A minibinder for the FAD-binding domain of XylA

The starting design is a 92-residue minibinder that lays the face of its sheet, together with a long loop, against the FAD-binding FR-type domain of XylA, the electron transfer component of xylene/toluene monooxygenase from Pseudomonas putida. All structures and binding outcomes here are computed predictions, not measurements.

Target sequence: PIETSALISKQKRLAHDIVEMEVVPDKQIAFYPGQYADVECAECSAVRSYSFSAPPQPDGSLSFHVRLVPGGVFSGWLFGGDRTGATLTLRAPYGQFGLH

Starting design: GDDDKYELILKYPNGKIKILDVDKVEFINGMALVRLEHKGKDLLLSVVILKVFSEDFVEIQIWGPTYESEDEVPTQEEFFGVKFAFIRRLKN

Structure prediction before any mutation:
């Protein structure tokens, strides 16, 4: 896995409990469906794992679907306001997938 | 309609097929959110629609499970070791 800073570039409610978070990483990340990133949020003092929710955008931005969970530190932070412009640290990719 | 039921169909490289009942599908411009109970957990799968055969049958690529808990690592080999995946609507 590689480590990179990433900036939240878009935050959109997809469902009552799902936010699409797009981030622009400083370093390109290669990944496959089913792989995940460790997402570190210094502002909320949390590190959480999220699956990539789509292939990278043409501009290299990455997409995650964050589910609001009871007592969730990161999800509560993200749902609690517009976090566009906030900086995260990503470590990715993690996960083994069915290509053997 | 409100009474429609959905199934998630998984076809594995060895030819096995699994069919899972789906609680809800929300289609969102080229993708969908698929909610199901699996092994006692409330899962959400983020899927990209690859091919539309009809309004009732689409091929998908499964991207990510999420769980009711922020603490779980989001991997389930069952959903990612498949050769093909589909969503099917069962009309009443």
């Amino acid at each position: 896995p590689i480590e990179t800073s990433a900036l939240i570039s878009k935050q959109k409610r997809l469902a009552h409990d799902i936010v699409e978070m797009e981030v622009v990483p400083d370093k390109q990340i290669a990944f496959y469906p089913g792989q995940y990133a460790d997402v570190e949020c210094a502002e909320c003092s949390a590190v959480r794992s999220y699956s990539f929710s789509a292939p990278p955008q043409p501009d290299g931005s990455l997409s995650f679907h964050v589910r609001l969970v009871p007592g969730g530190v990161f999800s509560g932070w993200l749902f609690g306001g517009d976090r566009t412009g906030a900086t995260l640290t990503l470590r990715a990719p993690y996960g083994q997938f069915g290509l053997h | 309609g409100d009474d429609d039921k959905y199934e998630l169909i998984l076809k594995y490289p060895n030819g096995k097929i699994k069919i899972l009942d789906v609680d809800k599908v929300e289609f969102i411009n080229g993708m969908a959110l698929v909610r199901l109970e699996h092994k006692g957990k409330d899962l959400l799968l983020s899927v990209v629609i690859l091919k539309v055969f009809s309004e009732d049958f689409v091929e998908i690529q499964i991207w990510g499970p999420t769980y009711e808990s922020e603490d779980e690592v989001p991997t389930q080999e069952e959903f990612f070791g498949v050769k093909f995946a589909f969503i099917r609507r069962l009309k009443n």

From the binder's sixth strand, Trp63 rests in a patch formed by target Phe31 to Pro33 and Phe52 to Pro55, with a backbone hydrogen bond to target Gly34. Binder Gln61 and Phe80 also meet target Pro33. On the fourth and fifth strands, Leu33 and Leu44 cover target Ile18, Ser46 hydrogen-bonds to target His65, and Arg35 and Asp42 pair with target Asp17 and Arg67. In the binder's loop, Glu70 and Asp71 form salt bridges with target Arg48, Glu70 also hydrogen-bonds to the backbone of the target helix at Val73 to Ser75, and binder residues 73 to 75 lie against target Tyr36. Each trial is compared with the baseline, the best design so far.

The first trial combines Asp42Ser, Val82Thr and Asn92Gln, and predicted affinity stays about the same. Serine gives up the salt bridge and backbone hydrogen bond to target Arg67, while the other swaps lie in loops without lasting target contact. The Asp42 pairing therefore seems dispensable, but the baseline is unchanged.

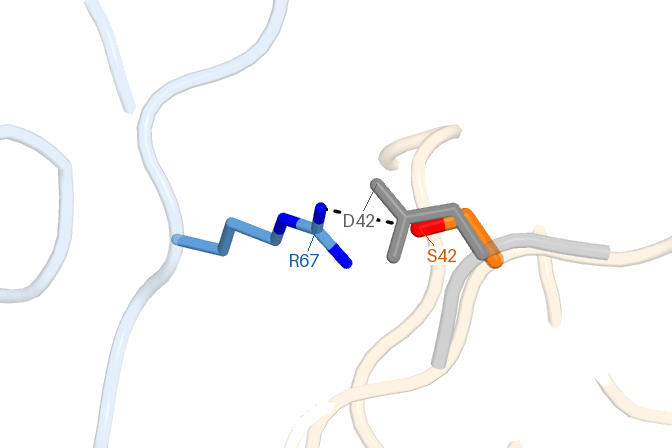
Asp42Ser beside target Arg67, with the old side chain gray, the new one orange and the target blue. The close-ups each come from a single predicted structure, whose polar contacts are dashed; only those that persist from model to model count as bonds in the text.

Introduce Glu26Phe, Arg35Lys and Thr66Glu, and the result is a decline in predicted binding. Lys35 keeps the bridge to target Asp17, Glu66 adds contact with target Tyr50, and Phe26 finds no partner. The cost may be indirect, since binder Asp71 loses its bridge to target Arg48 and Ser46 its packing against target His65.

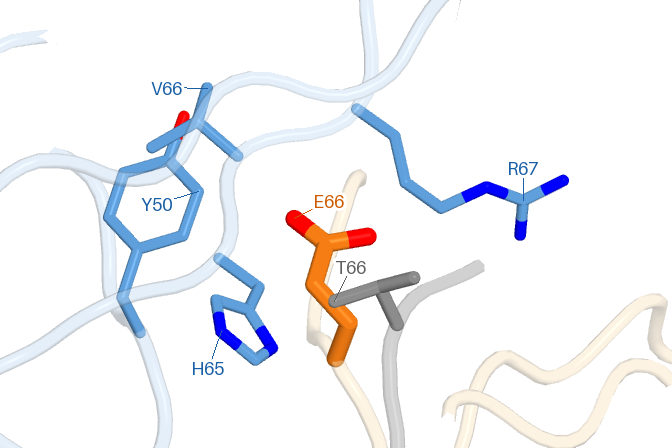
Thr66Glu with target Tyr50, His65 and Arg67.

With Arg35Pro, Val48Ile, Glu68Asp and Phe80Leu, the binder is expected to bind far less tightly. It cannot be placed reliably on the target. Proline is a plausible cause, as it removes the charge that paired with target Asp17 and deprives the fourth strand of a backbone hydrogen-bond donor.

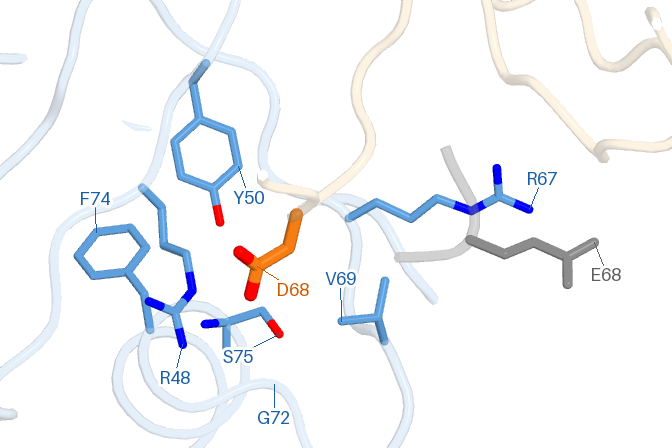
Glu68Asp, laid onto the baseline pose, near target Arg48, Arg67 and Val69.

For Leu44Met, Ile62Met and Tyr67Phe, predicted affinity is greatly diminished. No dependable arrangement of the complex emerges. Leu44 sits against target Ile18 in the baseline, and flexible methionine may fit there less well, but the other positions only graze the target and the contacts do not explain so large a loss.

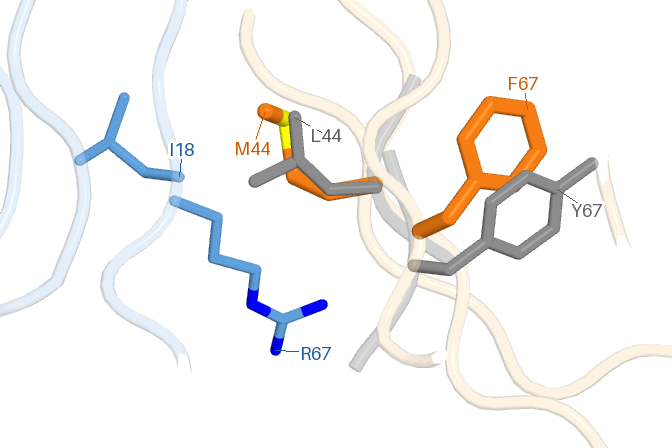
Leu44Met and Tyr67Phe with target Ile18 and Arg67.

Introducing Trp63Lys, Glu68Asp, Ser69Phe and Glu70Gly brings a steep decline in modelled binding. The binder's placement is again uncertain. Lysine puts a charge where a broad ring covered a largely nonpolar patch, and glycine removes the carboxylate that engaged target Arg48 and the helix. Either could be responsible.

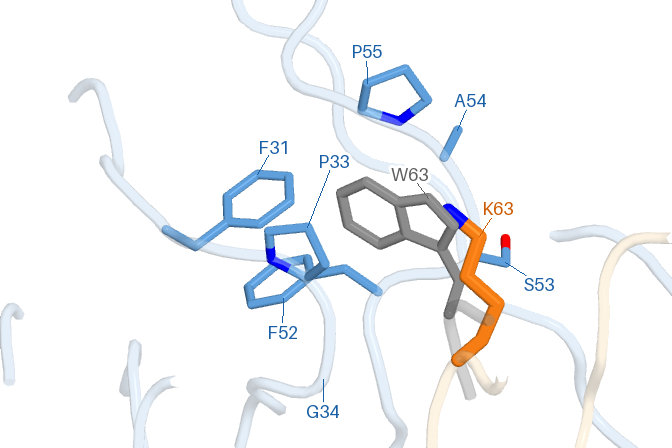
Trp63Lys among target Phe31, Pro33, Phe52 and Pro55.

With Asp42Ser, Pro65Arg, Glu68Gln and Glu70Asp, the binder is expected to bind about as tightly, and the baseline stands. The shorter Asp70 keeps the bridge to target Arg48 but loses the helix hydrogen bonds, and the bridges from binder positions 42 and 71 disappear. In possible compensation, Gln68 leans on target Arg67 and Arg65 makes a backbone hydrogen bond to target Ser51.

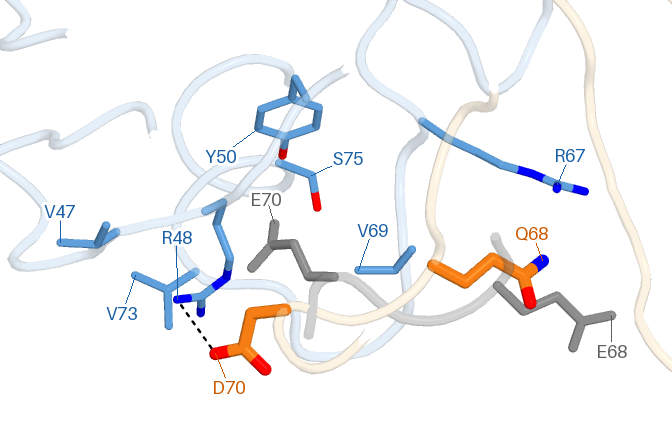
Glu70Asp and Glu68Gln with target Arg48, Arg67, Val73 and Ser75.

For Ile28Val, His38Tyr and Glu68Asp, predicted affinity is roughly retained. Position 28 still brushes target Leu14, position 38 stays out of contact, and Asp68 remains at the margin of target Arg67 and Val69. These peripheral swaps change little and are not kept.

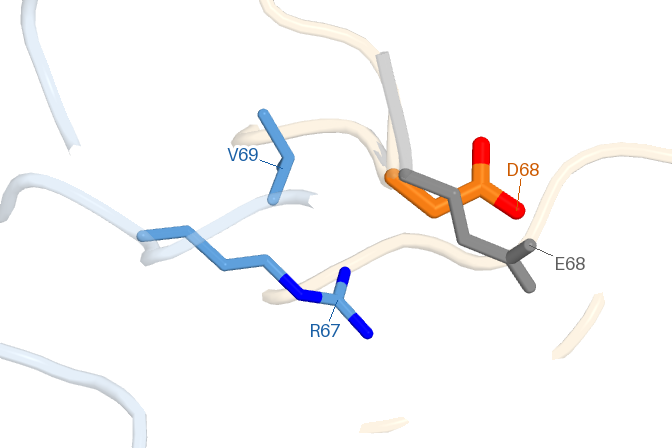
Glu68Asp beside target Arg67 and Val69.

Introduce Leu44Trp, Gly64Ser and Thr66Gly, and predicted binding falls sharply. Trp44 reaches target Arg67 as well as Ile18, Ser64 meets target Ser53, and Gly66 lets go of target Arg67. Binder Asp42 and Trp63 both lose their backbone hydrogen bonds to the target, which suggests that added bulk keeps the sheet from seating closely.

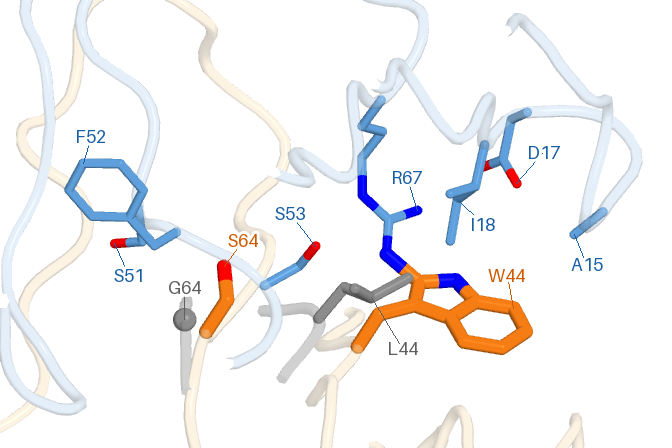
Leu44Trp and Gly64Ser with target Ile18, Ser53 and Arg67.

With Ser46Gln, Gly64Lys and Glu72Tyr, binding is expected to be much weaker. The model yields no trustworthy pose. In the baseline, Ser46 fits against target Ser53 and His65, and Gly64 lies by target Ser51 and Phe52, so there may be no room for long side chains.

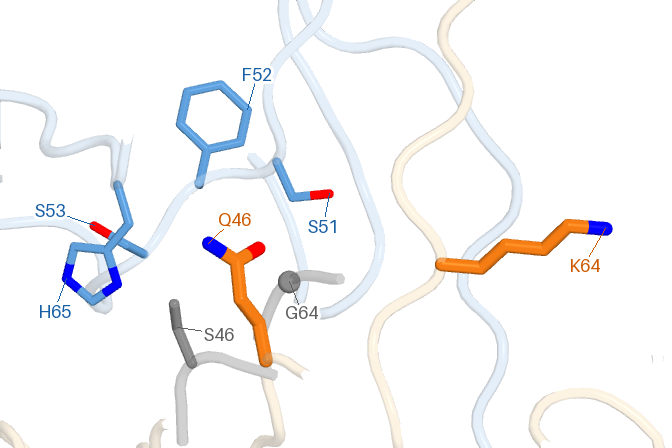
Ser46Gln and Gly64Lys with target Ser51, Phe52, Ser53 and His65.

For Leu33Met, Gln61Val, Trp63Phe and Ser69Glu, computed affinity drops far below the baseline. Phe63 keeps most of the tryptophan's partners, Val61 still meets target Pro33, and Met33 adds target Leu14. In the loop, the bridge to target Arg48 passes from binder Glu70 to Glu68. That shift or the smaller ring may matter, though neither clearly accounts for the size of the drop.

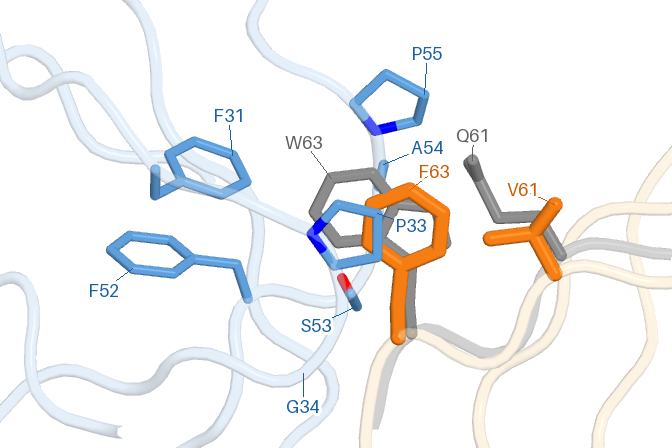
Trp63Phe and Gln61Val with target Phe31, Pro33 and Pro55.

Introducing Val48Thr, Pro65Val, Gln76Lys and Val82Thr gives an improvement in predicted binding. Val65, on the sixth strand, makes a backbone hydrogen bond to target Ser51, as arginine did there, plausibly because both have the amide hydrogen that proline lacks. The arginine trial brought no net gain, however, so this bond may not be the whole explanation. Thr48 skims target Pro55, positions 76 and 82 stay off the interface, and Trp63 slips from target Tyr32 and Phe52. All four swaps enter the baseline.

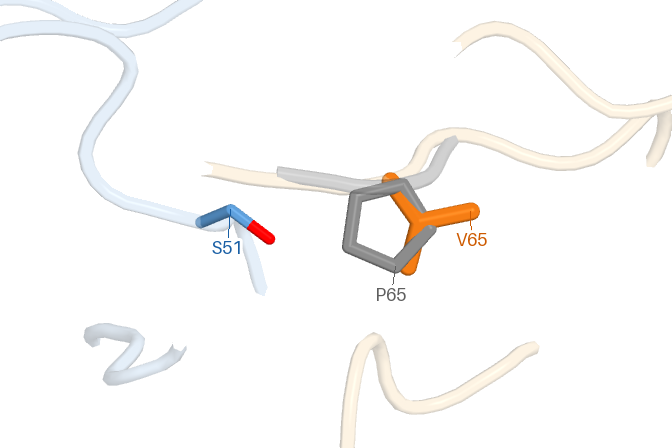
Pro65Val beside target Ser51.

With Tyr67Pro, Gly81Asn and Asn92Gln, the binder is expected to bind more tightly. None of these loop residues makes substantial contact before or after. Elsewhere, Trp63 regains target Tyr32, and the modelled contacts now include Phe80 on target Pro33 and a Pro74 backbone bond to target Ser51, although some loop packing is lost. Proline may stiffen the loop usefully, but no variant isolates it. These swaps are carried forward.

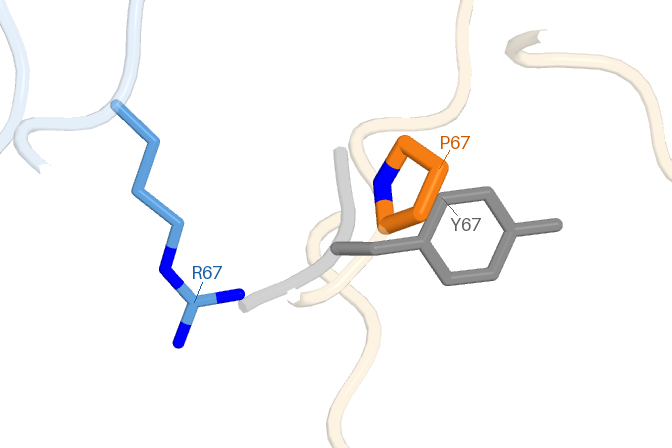
Tyr67Pro beside target Arg67.

For Arg35Tyr, Gln61Asn and Glu70Asp, predicted affinity is diminished. Tyrosine cannot form the salt bridge to target Asp17, Asn61 falls short of target Pro33, and Asp70 again loses the helix hydrogen bonds. Since Glu70Asp was tolerated in other company, the decline may reflect these losses together.

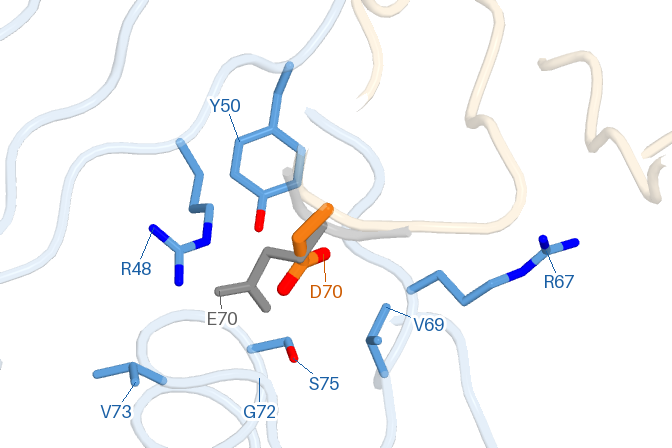
Glu70Asp with target Arg48, Val69, Val73 and Ser75.

Introduce Glu37Asn, Leu50Glu and Thr75Val, and modelled binding improves. Thr75, by now only grazing target Gly34, becomes a valine that rests on target Tyr36. Exchanging a hydroxyl for a methyl group plausibly suits that aromatic ring. Strand positions 37 and 50 make no lasting target contact but could act indirectly. Binder Asp42 gains a backbone bond to target Arg67, while Pro74 loses its own to target Ser51. This variant becomes the baseline.

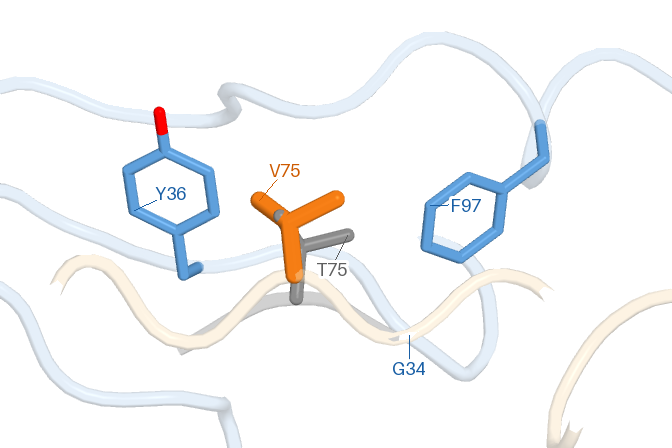
Thr75Val with target Gly34, Tyr36 and Phe97.

With Leu33Ile, Val73Pro and Phe80Asp, the binder is expected to bind far less tightly. Each swap gives up nonpolar packing: Ile33 leaves target Ile18, Pro73 leaves target Tyr36, and Asp80 puts a charge where a ring covered target Pro33 and Gly34. Binder Val65 also loses its bond to target Ser51.

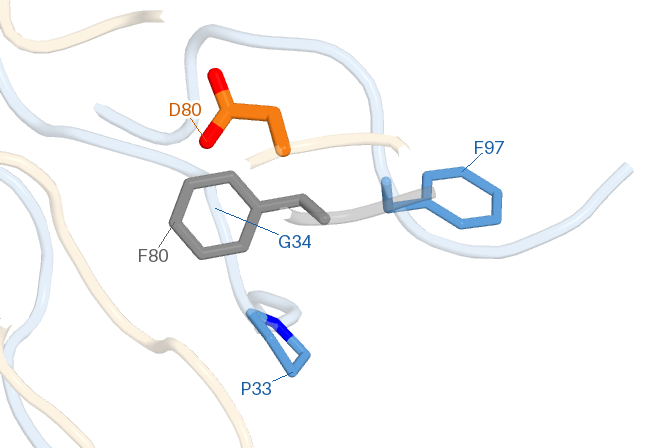
Phe80Asp with target Pro33, Gly34 and Phe97.

For Met31Leu, Trp63Gln and Val75His, computed affinity is lower. Position 31 moves from target Ala54 to His65, and His75 keeps target Tyr36 while adding hydrogen bonds to the backbone of target Gly34 and Gln96. Gln63 retains its backbone bond but uncovers target Phe31, Pro33 and Pro56, a loss that may outweigh the new polar contacts.

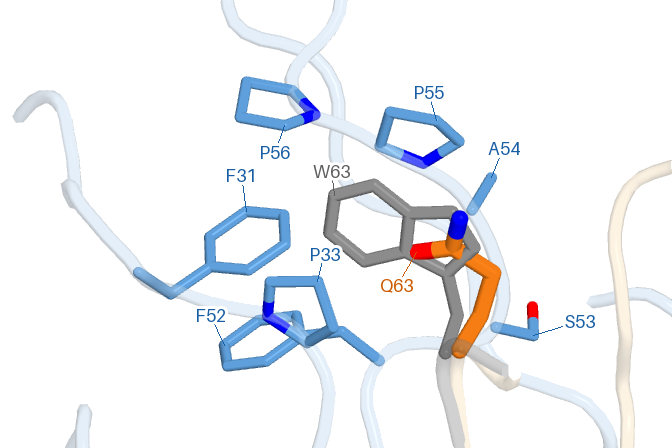
Trp63Gln among target Phe31, Pro33, Pro55 and Pro56.

Introducing Trp63Met, Glu70Tyr and Phe80Trp produces a large decline in predicted binding. Met63 misses target Phe31 and Pro56, and Trp80, despite its size, loses target Pro33. Tyr70 still lies against target Arg48 but supplies neither the salt bridge nor the helix hydrogen bonds. Hydrophobic bulk seems a poor substitute for matching shape and charge.

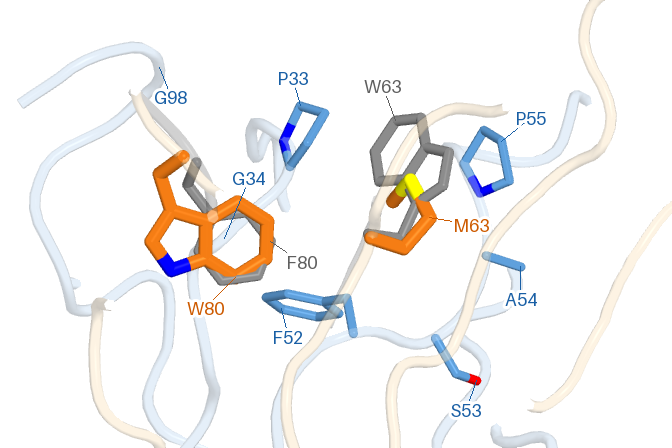
Trp63Met and Phe80Trp with target Pro33, Gly34 and Pro55.

With Arg35Tyr, Glu68Asp, Glu70Asp and Val73Thr, much weaker binding is expected. The bridge to target Asp17 and the helix hydrogen bonds vanish, as does the bridge from binder Asp71 to target Arg48. Thr73 hardly reaches target Tyr36, consistent with that ring preferring a nonpolar neighbor at this position.

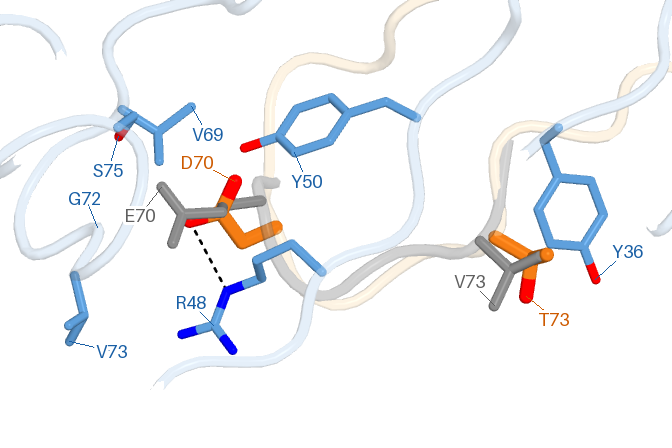
Glu70Asp and Val73Thr with target Tyr36, Arg48 and Ser75.

For Ile28Ser, Glu68Leu and Glu72Asn, predicted affinity is greatly reduced. Ile28, on the third strand, packs against target Leu14 in this baseline, and serine abandons that contact. Leu68 settles on target Arg67, while binder Asp42 loses its backbone bond to the same residue. Removing negative charge from a loop near target arginines may also contribute.

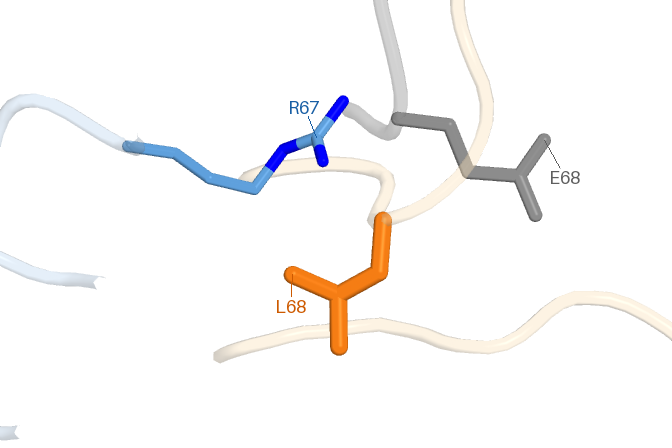
Glu68Leu beside target Arg67.

The best design overall is the one from the fourteenth trial. It carries Glu37Asn, Val48Thr, Leu50Glu, Pro65Val, Tyr67Pro, Thr75Val, Gln76Lys, Gly81Asn, Val82Thr and Asn92Gln, and is predicted to bind far better than the start, with a confidently modelled interface.

Final design: GDDDKYELILKYPNGKIKILDVDKVEFINGMALVRLNHKGKDLLLSVTIEKVFSEDFVEIQIWGVTPESEDEVPVKEEFFNTKFAFIRRLKQ

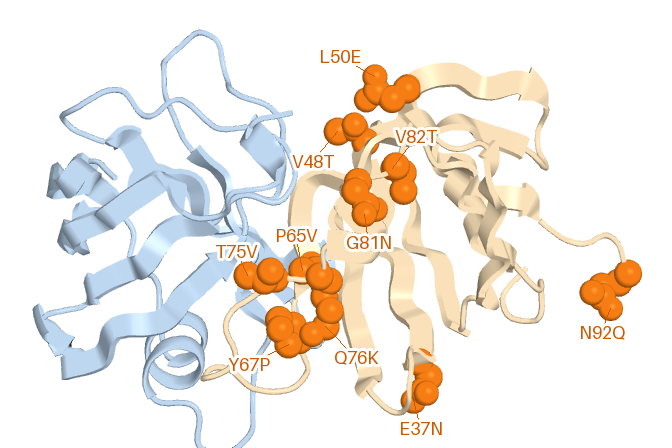
The final complex, with the target pale blue, the binder pale orange and side chains that differ from the start as orange spheres.

Against this target, the predictions favor tryptophan at binder position 63, spread over target Phe31, Pro33 and Ser53 to Pro56, with Gln61 and Phe80 also covering target Pro33. They favor aliphatic side chains at 28, 33 and 44 over target Leu14 and Ile18, and valine, proline and valine at 73 to 75 around target Tyr36. The preferred polar partners are Arg35 for target Asp17, a backbone amide at 65 for target Ser51, and glutamate at 70, long enough to reach both target Arg48 and the helix, although aspartate is tolerated in one combination. Proline at 67 accompanies a gain, while the Asp42 salt bridge appears optional.

The predictions disfavor larger side chains at binder positions 46 and 64, proline at 35, an uncharged residue at 70, and polar replacements at 28, 63, 73 and 80. Because the swaps come in groups, each preference is an inference. Taken together, they favor keeping the aromatic and charged anchors intact and making modest changes around them.